The target was methylated-DNA--[protein]-cysteine S-methyltransferase from Burkholderiaceae.

Target sequence: MKNLPFDAPAGRAAGASRTQPGMKPFDAVIDAPFGKVGIRADESSVREIVYLPGDIRSIAPESPLAMAAAAQIRAYFQTPSTRFDLPLAIGGTAFQRRVWQGISSIAPGSVWTYGQLAREIGSVPRAVGQACGSNPLPIVIPCHRVVASGGIGGFAHHPGEGFYRNVKRWLLAHEGVSIA

Starting nanobody, numbered sequentially along its chain: DVQLVESGGGLVQPGGSLRLSCAASGFSFRINNMGWFRQAPGKEREFIGAIRNGDSRTYYADSEQGRFTISRDNSKNTLYLQMNSLRPEDTAVYYCAKPDAIYVRGPTVEQVDYWGQGTLVTVSS

Co-folded model of the target and the binder:
């Protein structure tokens, strides 16, 4: 049963990741205040984090990296200033990685606009927005901290109201940021 | 074009201290993770430590025992390595590194996008 005030979409394939959608089983699926979070990791790196609806079956982490990722994400849900320390496997284009690195510089409780991020990396807001939506490791790469100049904006390639915008709103509120 | 220019190397006696600098240009310094490596004569290039963007969290190789401190000054686009209690085995060429994006741990040599030319540190009486 969904625990969010808004309807969550039925299962989201692969989430914001640009890797193969949904084919690999999750190495962990943990509870989150907005639903669930799926984790995919290999023996050396965390590869993908996925926002999931609350009705997805929980999966306890068994590998050391999945356990570490789950523990740090749970700590973040309790303490917004939690510092992540995980080995990440990041694919994507050179441009996408520059955008994701720029996002990673934004502290909890702070936001940048797409325009500010674009200026920092030498690009334009539309291109930056597309790369933000393709982030394979949300939460750890904090794309929720990038907002539109007039409001919260879209999330995970979804420009309107719905599950993903509610997740973004929850994450920002958790970090002490008030945006309508 | 990305440039990383190390300075501050030289001859120092055992027990001495030295501060290395790395002037960065051609990219947005403040949003990049940065690191230090060294290569002793006859040895492979080895990781010393890294400093994360954002919160400037530092991460040091297990072999480092609190003698080295990495810091950054984003207003000057400069990375620093403060080395204290220097020993003859610290003799090496020290390299500033700009790793590929999004490492929360120290990068391997293969994960470094750009290297500086290096600065020689010689610890000798």
């Amino acid at each position: 049963m969904k625990n969010l005030p808004f309807d969550a979409p039925a299962g989201r394939a692969a989430g914001a990741s640009r890797t193969q959608p949904g084919m690999k089983p999750f190495d962990a699926v943990i509870d989150a205040p907005f639903g669930k979070v799926g984790i995919r990791a290999d023996e050396s790196s965390v590869r993908e984090i996925v926002y999931l609806p609350g009705d997805i079956r929980s999966i306890a982490p068994e590998s050391p990296l999945a356990m570490a990722a789950a523990a740090q994400i749970r700590a973040y849900f309790q303490t917004p200033s939690t510092r992540f320390d995980l080995p990440l496997a990041i694919g994507g284009t050179a441009f996408q990685r520059r955008v994701w690195q720029g996002i990673s510089s934004i502290a909890p409780g702070s936001v940048w606009t797409y325009g500010q991020l674009a200026r920092e990396i030498g690009s334009v807001p539309r291109a930056v927005g597309q790369a933000c939506g393709s982030n394979p490791l949300p939460i750890v790469i904090p794309c929720h901290r990038v907002v539109a100049s007039g409001g919260i904006g879209g999330f995970a390639h979804h420009p309107g109201e719905g599950f993903y915008r509610n997740v973004k709103r929850w994450l920002l509120a958790h970090e002490g940021v008030s945006i309508a | 074009d990305v440039q990383l220019v190390e300075s501050g190397g030289g001859l120092v006696q055992p027990g001495g201290s030295l501060r290395l600098s790395c002037a960065a240009s051609g990219f947005s310094f403040r949003i990049n993770n940065m690191g230090w490596f060294r290569q002793a004569p006859g040895k492979e290039r080895e990781f010393i430590g890294a400093i994360r963007n954002g919160d400037s969290r530092t991460y040091y190789a297990d072999s480092e025992q609190g003698r080295f401190t990495i810091s950054r000054d984003n207003s000057k686009n400069t990375l620093y390595l403060q080395m204290n209690s220097l020993r003859p085995e610290d003799t090496a060429v020290y390299y500033c590194a700009k790793p590929d994006a999004i490492y929360v741990r120290g990068p391997t040599v293969e994960q470094v996008d750009y290297w500086g030319q290096g600065t020689l540190v010689t610890v000798s009486s």

All structures and outcomes described here were predicted by computation, and none was measured.

The first candidate, Asp55→Ile in the binder's CDR2, was strongly disfavored by the calculation relative to the starting design. Asp55 had formed a salt bridge with target Arg83, which a hydrocarbon side chain cannot replace. That loss may have been responsible, but the variant could not be placed reliably on the target.

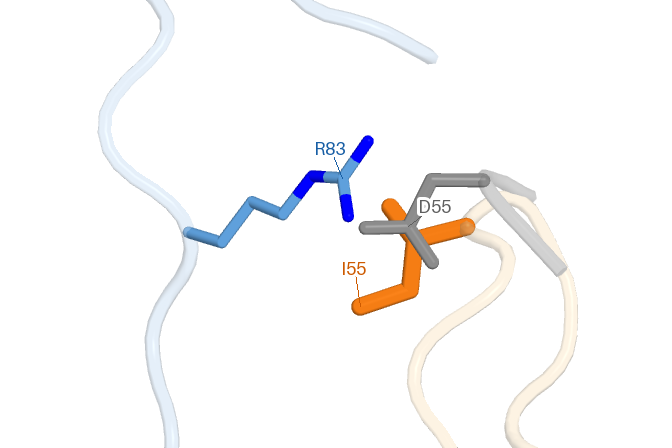
Asp55→Ile beside target Arg83, with the old side chain in gray, the new one in orange and the target in blue. Only one of the repeated predictions is pictured each time, with dashes for its possible hydrogen bonds; the text follows the consensus of the predictions, so the two can differ.

Arg52→Lys, also in CDR2, was predicted to strengthen binding and became the incumbent, the design on which further edits were made. The positive charge remained, but its hydrogen bond moved from the backbone of target Phe84 to that of Ser104. Binder Arg57 took over at Phe84, giving up a salt bridge with target Asp85, and binder Ile31 gained contact with target Trp112. The benefit may have come from this wider rearrangement.

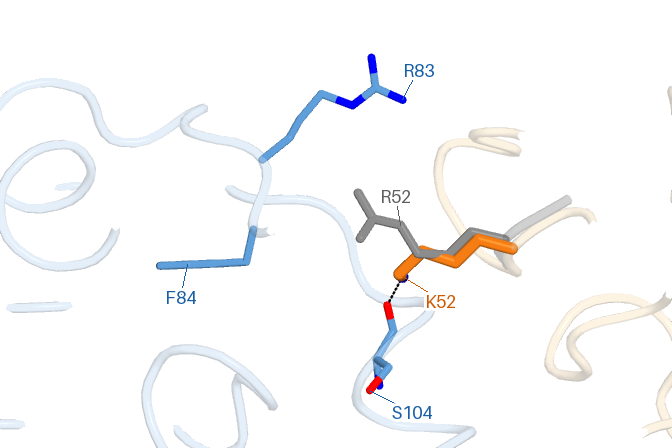
Arg52→Lys with target Arg83, Phe84 and Ser104.

Ile31→Val/Arg57→His was inferior to the incumbent by the score. In CDR1, the shorter valine still lay against target Ser105, Trp112 and Glu120 but no longer reached Gly102. Histidine relieved the pairing of like charges at target Arg83 while losing the hydrogen bond to Phe84. Neither edit could be blamed alone.

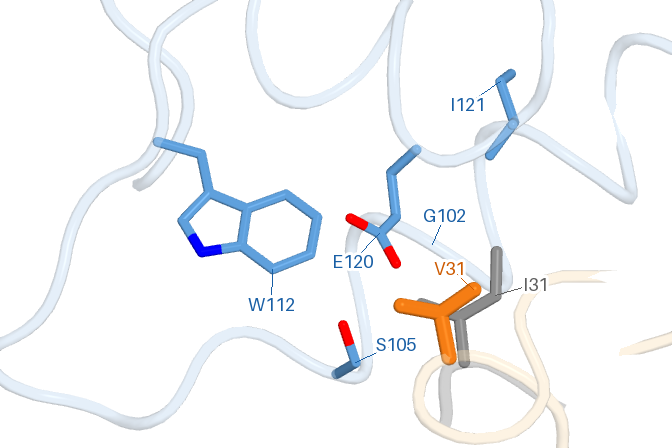
Ile31→Val among target Gly102, Ser105, Trp112 and Glu120.

Arg57→His/Ala101→Trp/Gly106→Asp was favored by the calculation, and all three edits were carried forward. In CDR3, Ala101 had only grazed the target, whereas tryptophan, in a shifted pose, lay against target Ile90, Trp100, Gln101 and Ser104. His57 hydrogen-bonded to target Arg83, and Asp106 made no lasting contact. Covering nonpolar surface and removing a charge repulsion plausibly outweighed losses such as the salt bridge from binder Arg30 to target Glu120.

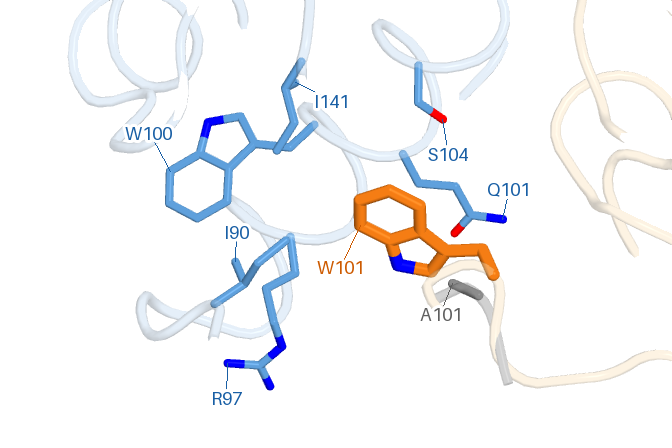
Ala101→Trp near target Ile90, Trp100, Gln101 and Ser104, with the old binder laid onto the new pose.

The CDR3 pair Trp101→Tyr/Ile102→Phe was predicted to weaken binding and was discarded. Of the tryptophan's target partners, tyrosine kept only Gln101. Phenylalanine reached beyond target Ile90 to Leu88, Trp100 and Ile141, but extra bulk at position 102 apparently did not make up for the smaller ring next door.

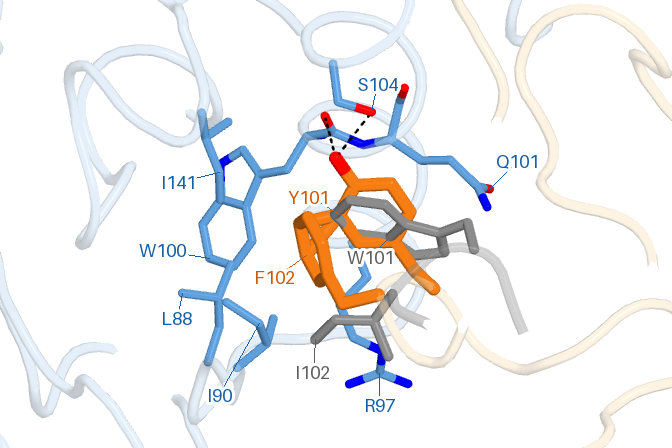
Trp101→Tyr/Ile102→Phe with target Leu88, Ile90, Trp100, Gln101 and Ile141.

The reversion Lys52→Arg left the score essentially unchanged, so lysine stayed. Arginine exchanged the hydrogen bond to target Ser104 for contact with the positively charged target Arg83. Lysine's earlier advantage thus seemed to depend on the surrounding residues and pose.

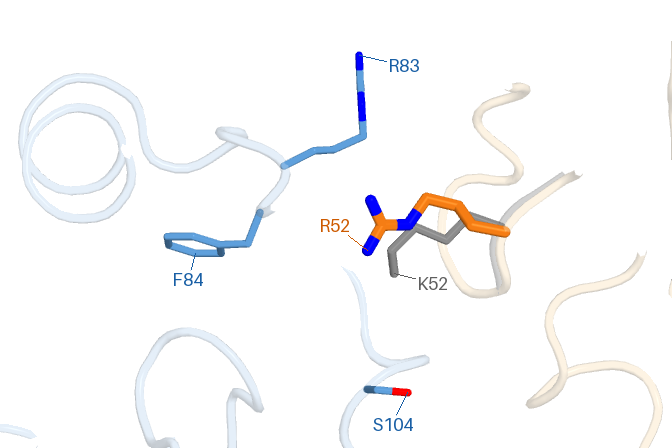
Lys52→Arg with target Arg83, Phe84 and Ser104.

Arg30→Gln/Tyr59→Asn/Ile102→Thr, with an edit in each CDR, was far inferior by the score. Gln30 added a hydrogen bond to target Glu120 and contact with Trp112, while Asn59 lost the tyrosine's faint contact with target Arg83. Thr102 still met target Ile90 but brought a hydroxyl to a nonpolar neighbor. That mismatch was a possible cost, although the contacts did not explain so large a decline.

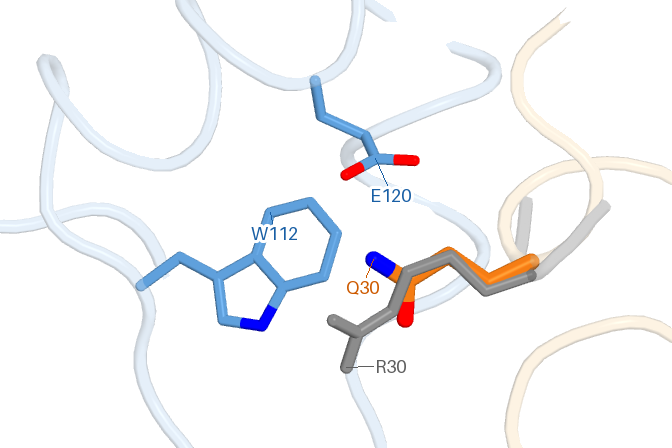
Arg30→Gln beside target Trp112 and Glu120.

Asp55→Glu/Tyr59→Phe, two conservative edits in CDR2, was disfavored by the calculation. The longer acid lay against target Ala107 instead of pairing with Arg83, and Phe59, lacking the hydroxyl, had no persistent partner. Keeping the charge at position 55 was not enough to keep the salt bridge in this candidate.

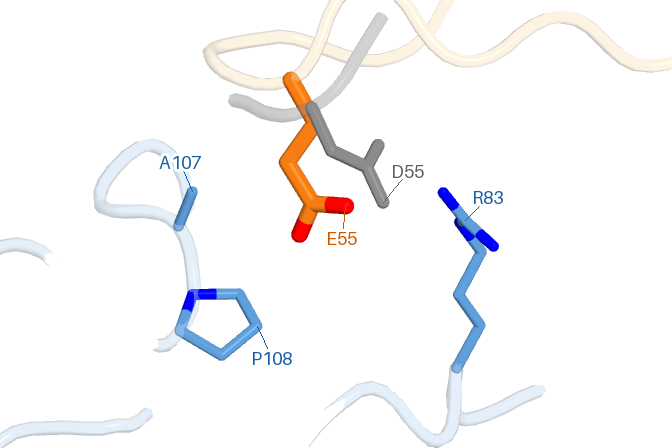
Asp55→Glu with target Arg83, Ala107 and Pro108.

With Ser28→Asn/Arg105→Tyr, binding was predicted to weaken. In CDR1, Asn28 preserved hydrogen bonding to target Glu120 and extended it to the backbone, while binder Arg30 regained its salt bridge there. In CDR3, Tyr105 rested along target Asp85, Leu86 and Pro87 but could not reproduce the arginine's salt bridge with Asp85, which may have mattered more than these gains.

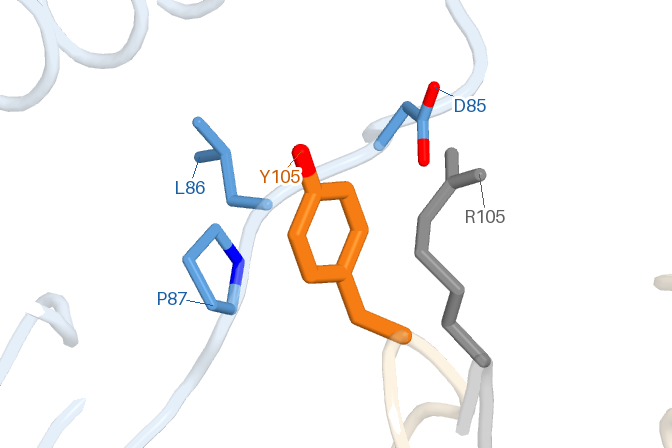
Arg105→Tyr near target Asp85, Leu86 and Pro87, with the old binder laid onto the new pose.

The single reversion His57→Arg was inferior by the score. Arginine recovered its hydrogen bond to the backbone of target Phe84 but again set a positive charge beside Arg83. The pose shifted, reshuffling the bonds around target Gln101. This comparison isolated a preference for histidine, probably because a largely neutral ring could sit against Arg83 without repulsion.

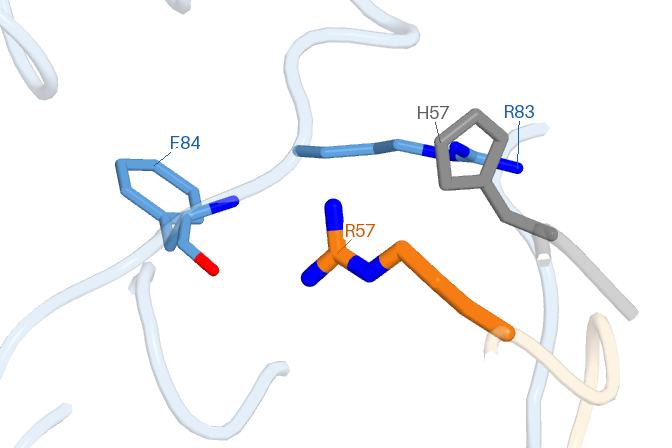
His57→Arg beside target Arg83 and Phe84.

Asn32→Ser/Ile102→Val was neither favored nor disfavored, and the incumbent stood. Serine maintained the CDR1 hydrogen bond to target Gln101, while valine kept contact with target Ile90 and added Leu88. Each edit preserved the chemical character of its position, which likely explained the tolerance.

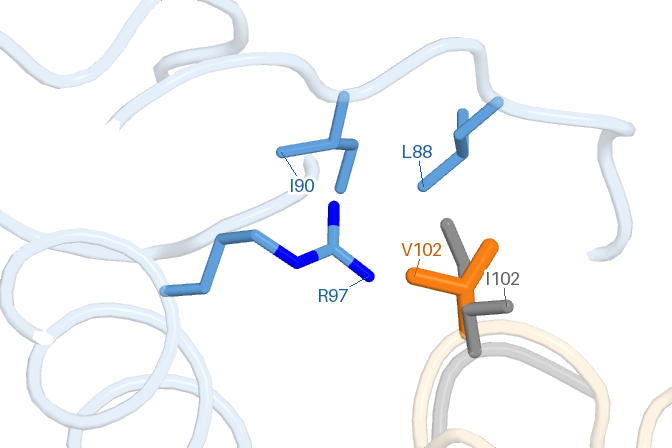
Ile102→Val with target Leu88, Ile90 and Arg97.

For Ser28→Asp/Lys52→Asp/Asn53→Val, the prediction was much weaker binding. The replaced residues had hydrogen-bonded to the target, Ser28 to Glu120 and both Lys52 and Asn53 to Ser104. An acid near Glu120 would be repelled, and neither aspartate nor valine offers a side-chain donor. These remained conjectures, since no dependable model of the complex emerged.

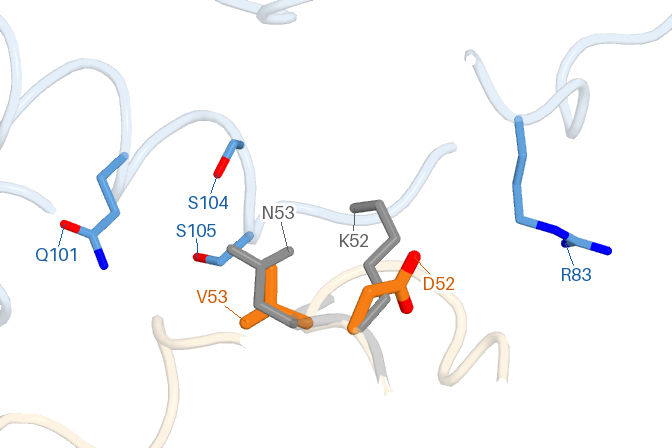
Lys52→Asp/Asn53→Val near target Arg83, Gln101, Ser104 and Ser105, with the variant laid onto the earlier design's pose.

Pro99→Ile/Pro107→Leu, both in CDR3, was superior by the score and became the incumbent. Neither proline had held a stable contact with the target, nor did Leu107, but the backbone of Ile99 hydrogen-bonded to target Gln101. In CDR1, Asn33 replaced Ile31 as a backbone partner of Gln101, Ile31 returned to target Trp112, and Arg30 formed its salt bridge with target Glu120. Proline restricts the backbone and lacks an amide hydrogen, so removing one or both may have let the loop settle more favorably.

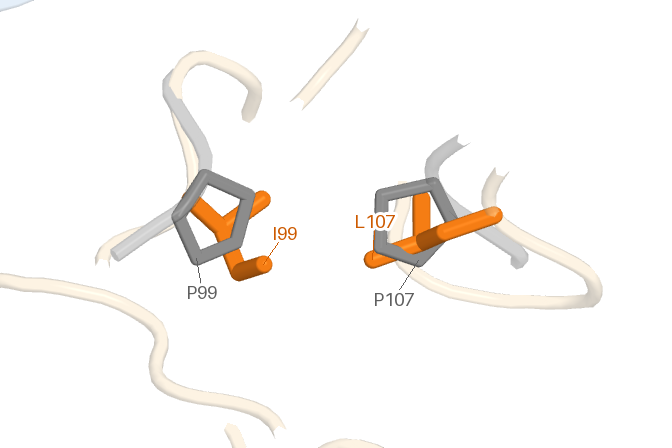
Pro99→Ile/Pro107→Leu, with the old binder laid onto the new pose and no target residue near enough to draw.

Asn32→Arg/Tyr59→Arg/Ile99→Leu was heavily disfavored by the calculation. Arg32 engaged target Gln101 more closely than asparagine had, but binder residues 33 and 99 both lost their hydrogen bonds to it. Arg59 gave up the tyrosine's light contact with target residues 83 to 85. Disturbance of the network around Gln101 was a plausible cause, despite new bonds elsewhere.

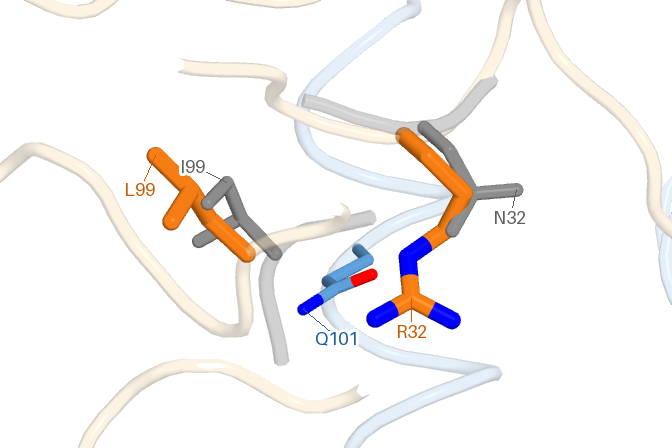
Asn32→Arg/Ile99→Leu around target Gln101.

Gly54→Asn/Trp101→Tyr was predicted to weaken binding. In CDR2, Asn54 added a hydrogen bond to the backbone of target Ser104 and closer contact with Ser105. Tyr101 retained the tryptophan's hydrogen bond to the backbone of target Leu88 but lost its packing against Leu88, Ala89, Ile90, Arg97 and Trp100. This again suggested that the broad indole surface mattered, although tyrosine had not been tested alone.

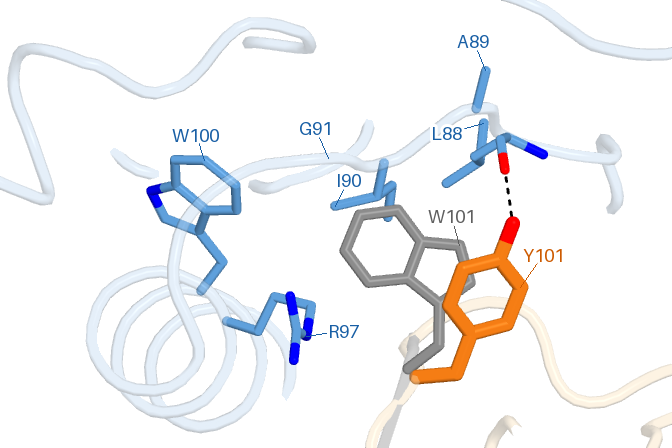
Trp101→Tyr among target Leu88, Ala89, Ile90, Arg97 and Trp100.

His57→Arg/Val104→Ile/Gln111→Asn proved far inferior by the score. Arg57 once more bonded to the backbone of target Phe84 at the price of a like charge near Arg83. The two CDR3 positions had no regular target partner before or after, yet binder Asn33 lost a hydrogen bond to target Gln101, and binder Ile102 parted from target Leu88. Repulsion probably contributed, perhaps alongside indirect changes in loop shape.

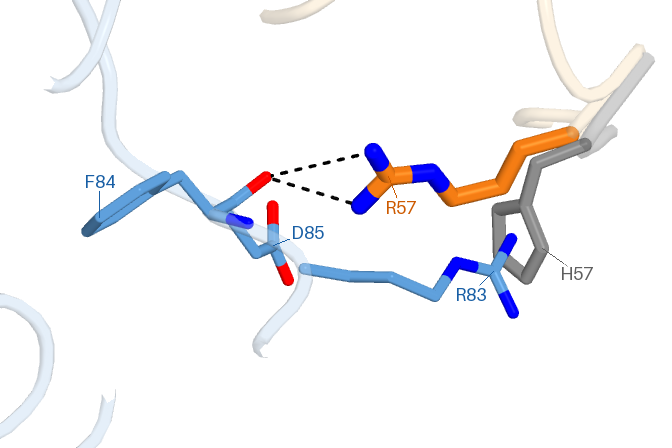
His57→Arg with target Arg83, Phe84 and Asp85.

Asp55→Glu/Tyr103→Asp was disfavored by the calculation. Glutamate again failed to keep the salt bridge with target Arg83. In CDR3, Tyr103 had covered target Leu86, Pro87 and Leu88, whereas aspartate lay only against Pro87 and hydrogen-bonded to the Leu88 backbone. New polar contacts apparently did not repay the loss of the ion pair and the aromatic ring.

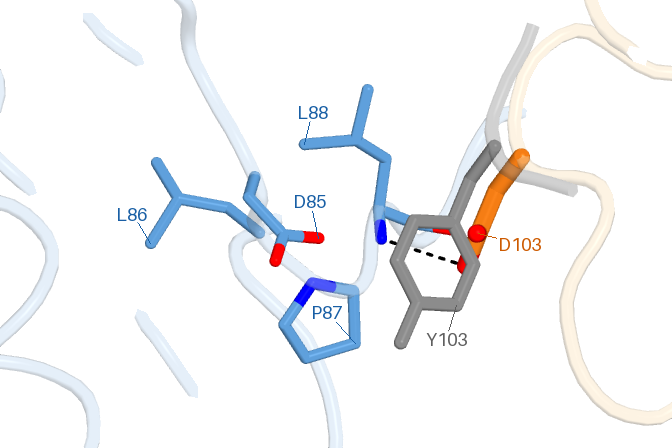
Tyr103→Asp along target Asp85, Leu86, Pro87 and Leu88.

On its own, Ile102→Thr was predicted to weaken binding. Isoleucine had nestled against target Leu88, Gln101 and Ile141, while threonine met only Ile90. CDR1 also rearranged, with Arg30 losing its salt bridge to target Glu120. Because the similarly sized valine had been tolerated, albeit with another edit in an earlier incumbent, polarity seemed a likelier cause than size.

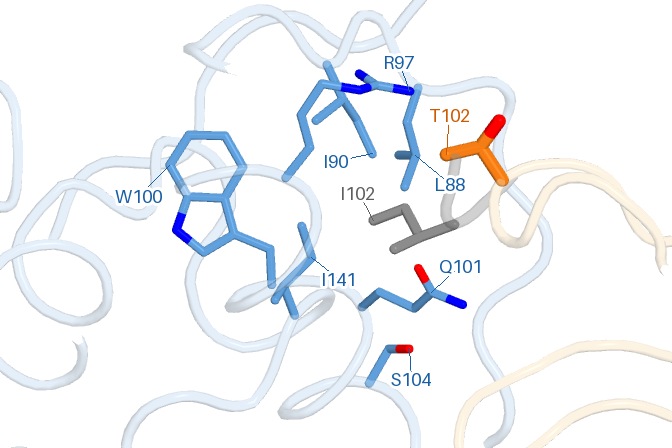
Ile102→Thr among target Leu88, Ile90, Gln101 and Ile141.

The best design overall therefore carried Arg52→Lys/Arg57→His/Pro99→Ile/Ala101→Trp/Gly106→Asp/Pro107→Leu. It was far superior to the starting nanobody by the score, and its interface was predicted with confidence.

Final sequence: DVQLVESGGGLVQPGGSLRLSCAASGFSFRINNMGWFRQAPGKEREFIGAIKNGDSHTYYADSEQGRFTISRDNSKNTLYLQMNSLRPEDTAVYYCAKIDWIYVRDLTVEQVDYWGQGTLVTVSS

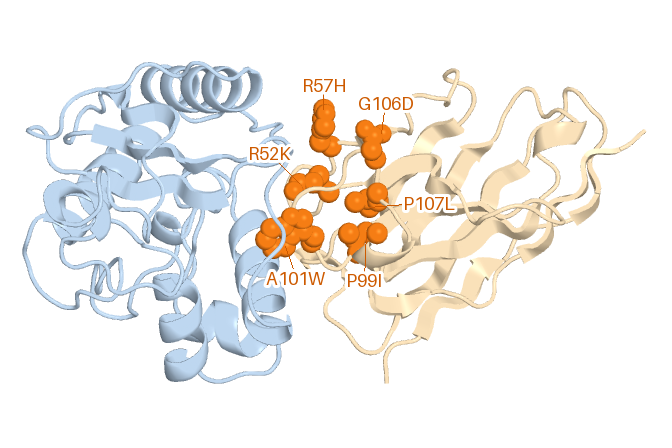
The whole final complex, with the target in pale blue, the binder in pale orange and the side chains that differ from the start as orange spheres.

Against this target, the predictions favored a CDR3 that covered the largely nonpolar surface formed by target Leu86 to Ile90, Trp100 and Ile141. That meant tryptophan at binder position 101, an aliphatic side chain at 102 and tyrosine at 103, flanked by salt bridges from binder Asp100 to target Arg97 and from binder Arg105 to target Asp85. They also favored replacing the prolines at 99 and 107 together, which left target Gln101 held by binder Asn33 and the backbone of Ile99.

In CDR2, the preferred partners for target Arg83 were a short acid at 55 and histidine at 57, while the advantage of lysine at 52 depended on context. In CDR1, Ser28 and Arg30 supplied polar partners for target Glu120, and Ile31 supplied packing beside it.

The clearest things to avoid, each shown by a single edit, were isoleucine at 55, arginine at 57 and threonine at 102. Candidates with glutamate at 55, a smaller ring at 101, an acid at 103, no charge at 105 or a replacement for Tyr59 were also disfavored, but those edits came with others, so their individual costs remained uncertain.